# Side-chain changes in a minibinder against a transposase

The starting design was a helical minibinder of 87 residues with no reliably predicted position on its target, a transposase from Candidatus Magnetobacterium casensis. All structures here were modeled, so every effect on binding is a prediction rather than a measurement.

Target: MLLESISWLAGNIQRVLFPELEEILTDSITKKQKQLVTILEIVQIERHMWWVDSQCIGRKLKERYAIGRAFVAKVVYNYPTTSLLIESLKTMPNLRKICGFAKIQDIPSESTFSRAFAEYALHGIGDKVHEALIKEYLR

Starting design: SLSEEEKRRLVEKLKERAGAALFHDLAMLEVVAGFQPDSEEQREAVERAKERKREILRELGKEFPEEAKEMEEVLEAIREIRRDFYQ

Each variant was made from the baseline, the best binder design so far, initially the starting sequence.

## F23Y and F35I

Changing F to Y at position 23 and F to I at position 35 gave a poorer predicted binder. Helix 2 gained a hydroxyl and the following loop lost an aromatic ring, but no dependable contacts explained the decline.

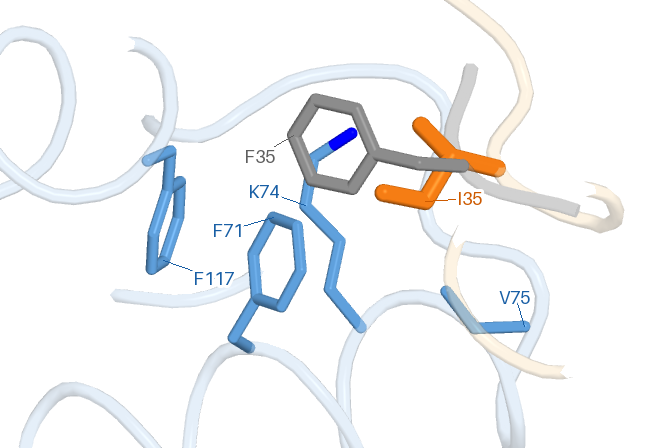
F to I at position 35 near target F71, K74, V75 and F117, with the old side chain gray, the new orange and target residues blue. These views use one predicted model apiece and draw its polar contacts as dashes; the text counts only contacts that most of the models share.

## L22F, F35I, E41R and E67K

This variant combined L to F at position 22, F to I at 35, E to R at 41 and E to K at 67, and ranked lower. It enlarged a helix 2 residue and reversed charges in helices 3 and 4. Its placement remained uncertain.

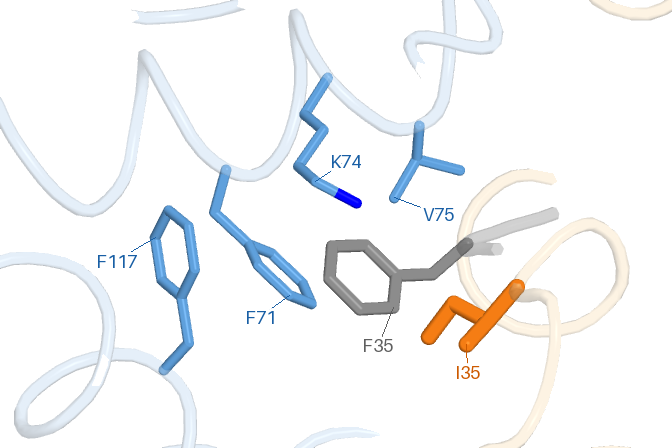
F to I at position 35, with target F71, K74, V75 and F117.

## A45S and L60K

Together, A to S at position 45 and L to K at position 60 were computed to be unfavorable. Both made helix 3 more polar, possibly removing useful hydrophobic surface.

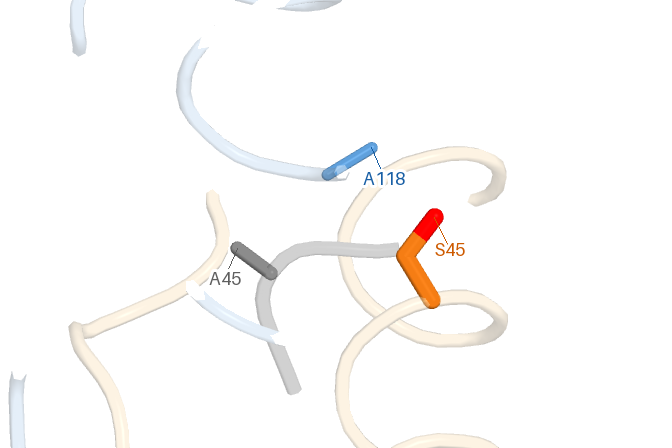
A to S at position 45 near target A118, with the old binder overlaid on the new pose.

## G34F and F35I

Pairing G to F at position 34 with F to I at position 35 was predicted to be deleterious. The ring effectively moved from the loop into helix 2, and the binder still found no clear site.

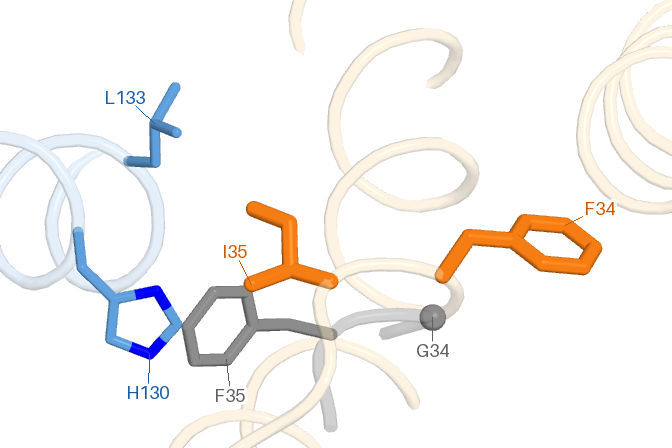
The changes at positions 34 and 35 near target H130 and L133, with the old binder superimposed.

## E41A and A77K

The changes E to A at position 41 and A to K at position 77 were predicted to be neutral. Neither new residue, in helices 3 and 4 respectively, touched the target consistently. The baseline was retained.

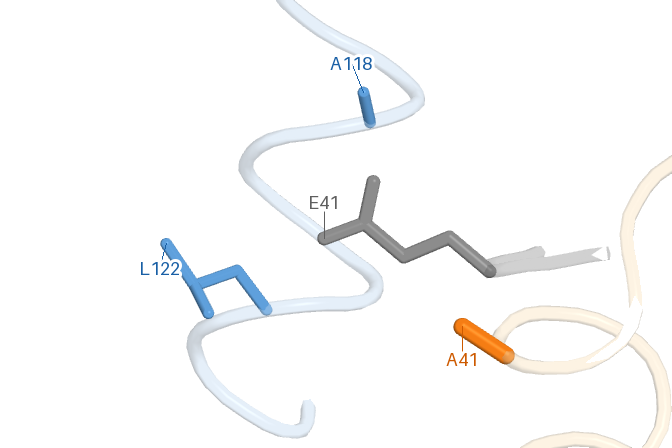
E to A at position 41, with target A118 and L122.

## F35I and F85I

With F to I at positions 35 and 85, the design ranked lower. Two loops traded flat rings for branched side chains, but the complex was too uncertain to show which mattered.

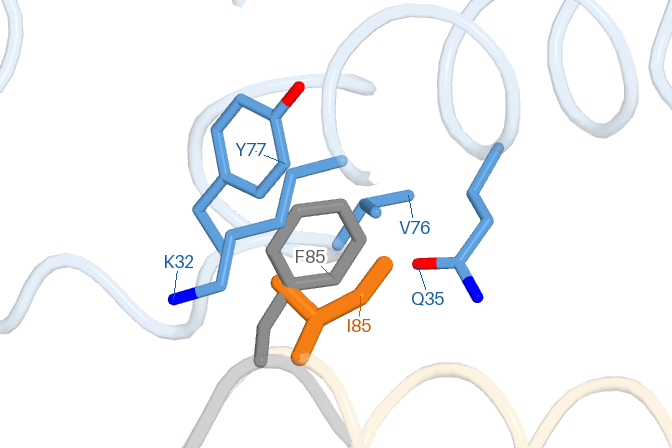
F to I at position 85, with target K32, Q35, V76 and Y77.

## A27F and Q36Y

Introducing A to F at position 27 and Q to Y at position 36 was predicted to be damaging. Extra aromatic bulk in helix 2 and the adjoining loop produced no defined interface.

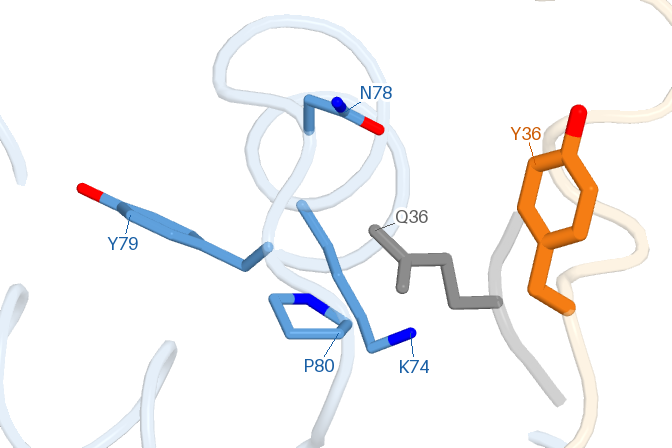
Q to Y at position 36, with target K74, N78, Y79 and P80.

## V31W and R82S

Changing V to W at position 31 and R to S at position 82 yielded a poorer predicted binder. Tryptophan may have been too large for its helix 2 site, or helix 4 may have needed arginine's reach; no reliable contacts settled the question.

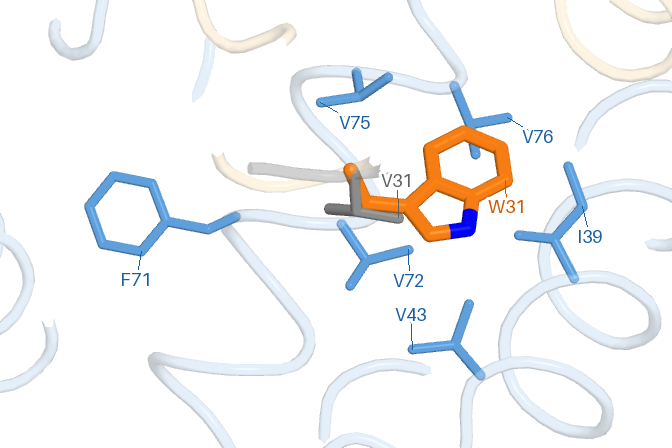
V to W at position 31, with target I39, V43, F71 and V75.

## H24Y, Q42F, D84P and F85Y

The combination of H to Y at position 24, Q to F at 42, D to P at 84 and F to Y at 85 ranked lower. Helices 2 and 3 gained bulk, while the tail exchanged a charge for rigid proline. The cause remained unresolved.

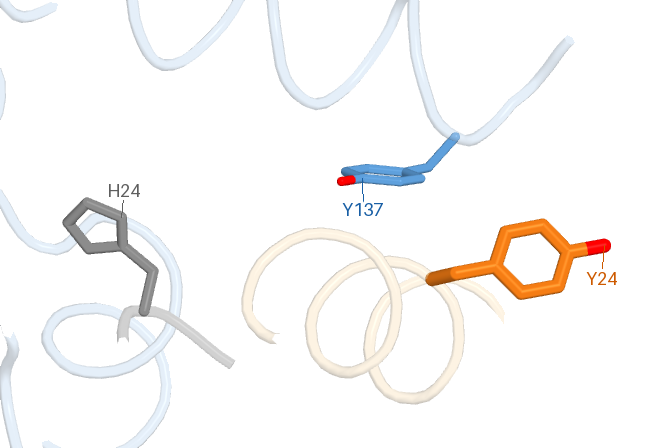
H to Y at position 24 near target Y137, with the old binder superimposed.

## F23L, L29G, F35Q and L60F

Combining F to L at position 23, L to G at 29, F to Q at 35 and L to F at 60 was computed to be unfavorable. Helix 3 gained a ring, while helix 2 and its loop lost hydrophobic surface. Glycine may also have loosened helix 2.

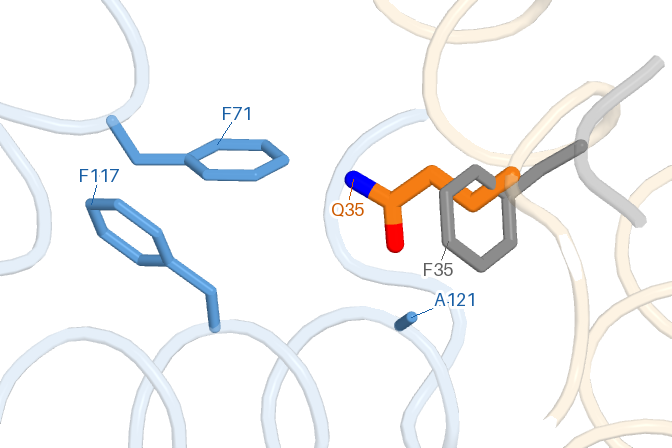
F to Q at position 35 near target F71, F117 and A121, with the old binder superimposed.

## A18L, D25E, A27N and F85Y

A variant carrying A to L at position 18, D to E at 25, A to N at 27 and F to Y at 85 ranked lower. These larger side chains in helix 1, helix 2 and the tail gave no interpretable contacts. The starting design remained the baseline.

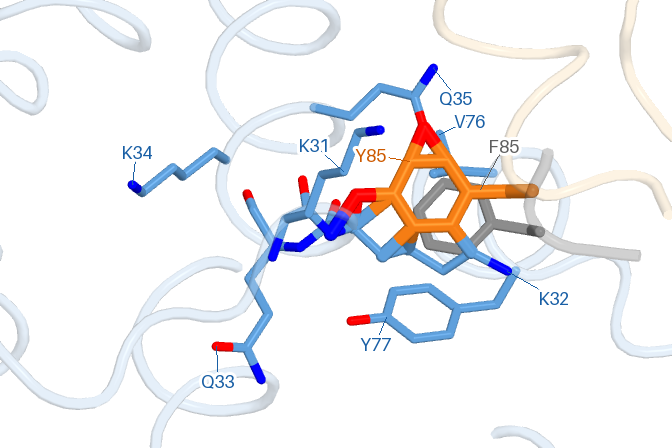
F to Y at position 85, with target K31 through Q35, V76 and Y77.

## A18L and E63R

Changing A to L at position 18 and E to R at position 63 gave a far better predicted binder, which became the baseline. The binder now had a defined placement: R63 in helix 3 lay against target Y137, and L18 in helix 1 grazed target E136.

Arginine can rest along an aromatic ring, and removing glutamate may have eased repulsion from target E136. Neither change was tested alone, so neither could take the credit.

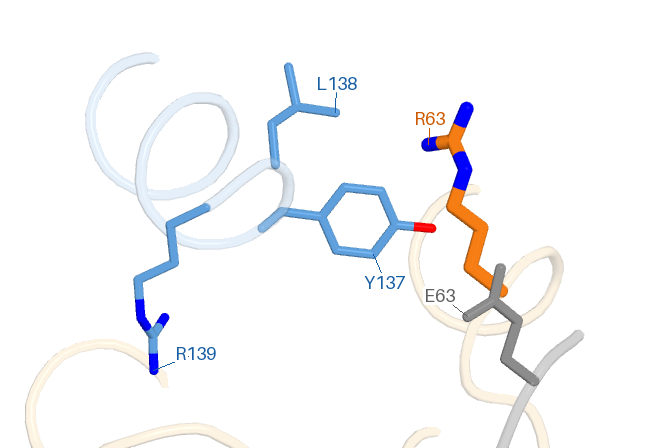
E to R at position 63, with target Y137, L138 and R139.

## P37R and D38L

The loop changes P to R at position 37 and D to L at position 38 were predicted to be severely damaging and were dropped. Binder D38 had hydrogen-bonded to both the backbone and side chain of target T82, which leucine's side chain cannot do. P37 had no lasting contact but may have shaped the loop. The variant could no longer be placed reliably.

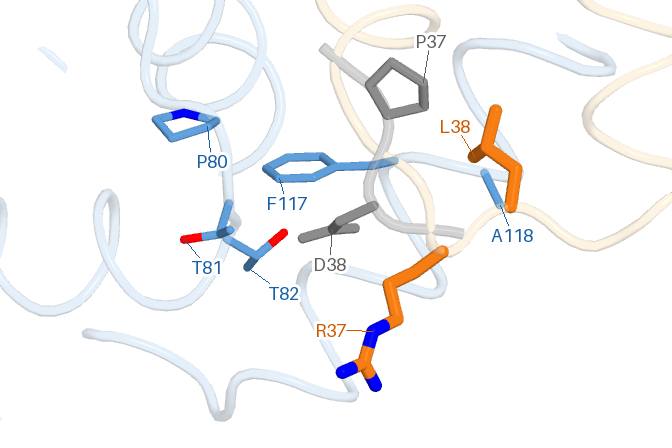
The changes at positions 37 and 38, overlaid on the earlier pose near target P80, T81 and T82.

## R63V and F64M

With R to V at position 63 and F to M at position 64, the design ranked higher and became the baseline. V63 still met target Y137, suggesting that this contact needed no positive charge. In the following loop, M64 gave up the contact F64 had made with that tyrosine.

Elsewhere, binder I81 gained a backbone hydrogen bond to target K32, while binder L22 and I56 left target L133, and binder L60 left Y137. These contacts did not readily explain the improvement.

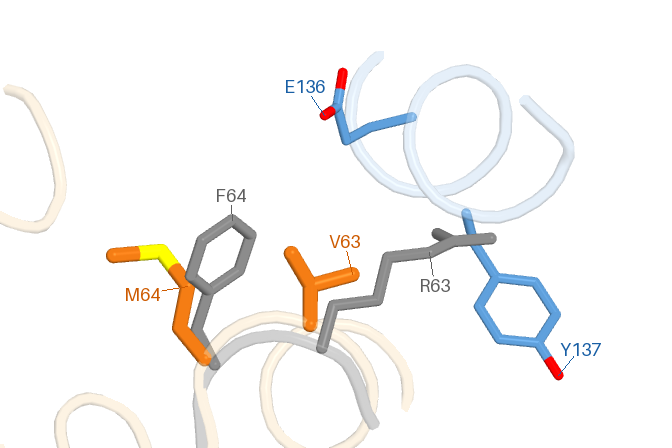
The changes at positions 63 and 64 near target E136 and Y137, with the old binder superimposed.

## Q42Y and D84G

Changing Q to Y at position 42 and D to G at position 84 made a far poorer predicted binder, which was set aside. Q42 in helix 3 had rested against target A118, while D84 in the tail had formed a salt bridge with target K31 and a backbone hydrogen bond to K32. Placement became uncertain, perhaps because tyrosine crowded its site or glycine removed the charge and loosened the tail.

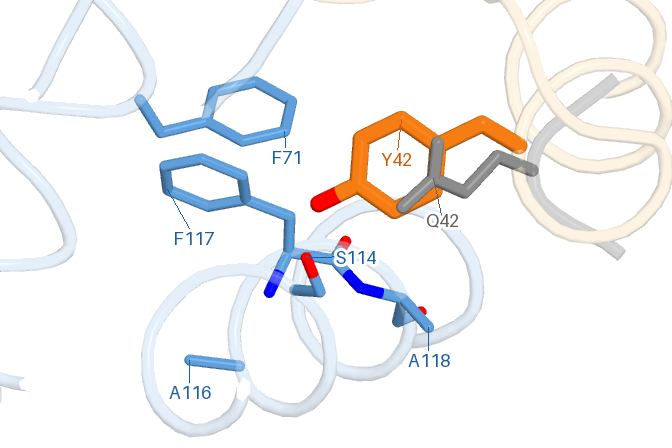
Q to Y at position 42, overlaid on the earlier pose near target S114, F117 and A118.

## K7L, M64F, F85Y and Q87T

Together, K to L at position 7, M to F at 64, F to Y at 85 and Q to T at 87 were predicted to be beneficial and were kept. In helix 1, K7 had touched target W8; L7 instead met target I42, joined by binder V11. This hydrophobic cluster plausibly helped, although no variant isolated it.

The restored F64, like M64, made no persistent contact. In the tail, Y85 preserved packing against target N78, while T87 only brushed target K32, where Q87 had leaned on K31. Target H48 lost a backbone hydrogen bond from binder H24 and packing from binder D25.

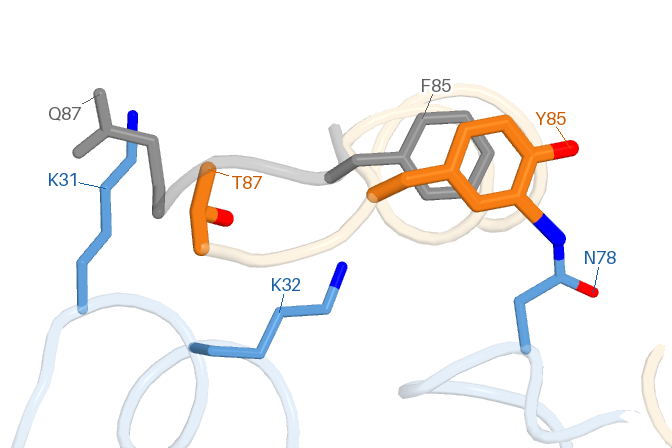
The changes at positions 85 and 87, with target K31, K32 and N78.

## The resulting design

This last variant was the best overall and ranked far higher than the start. It carried K to L at position 7, A to L at 18, E to V at 63, F to Y at 85 and Q to T at 87.

Final design: SLSEEELRRLVEKLKERLGAALFHDLAMLEVVAGFQPDSEEQREAVERAKERKREILRELGKVFPEEAKEMEEVLEAIREIRRDYYT

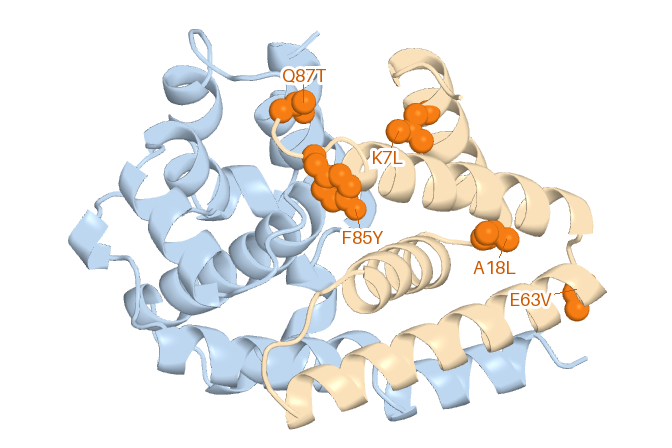
The final complex, with the target pale blue, the binder pale orange and side chains differing from the start as orange spheres.

## What the target wants from a binder

The predictions favored a hydrophobic center on helix 2 and its following loop. Binder F23, A27, M28, V31, V32 and F35 covered a patch including target I42, V43, F71, V75 and F117. Aliphatic binder residues extended it, with L7 and V11 on target I42, and I78 and I81 on target I39.

Around this center, the models favored polar partners. Binder R8 and R48 formed salt bridges with target E41 and D127, respectively, and binder D38, Q42 and R82 hydrogen-bonded to target T82, S114 and N78.

The predictions argued most strongly against replacing binder P37 and D38 with arginine and leucine, or Q42 and D84 with tyrosine and glycine. Every variant lacking the aromatic F35 also ranked lower, though always alongside other changes.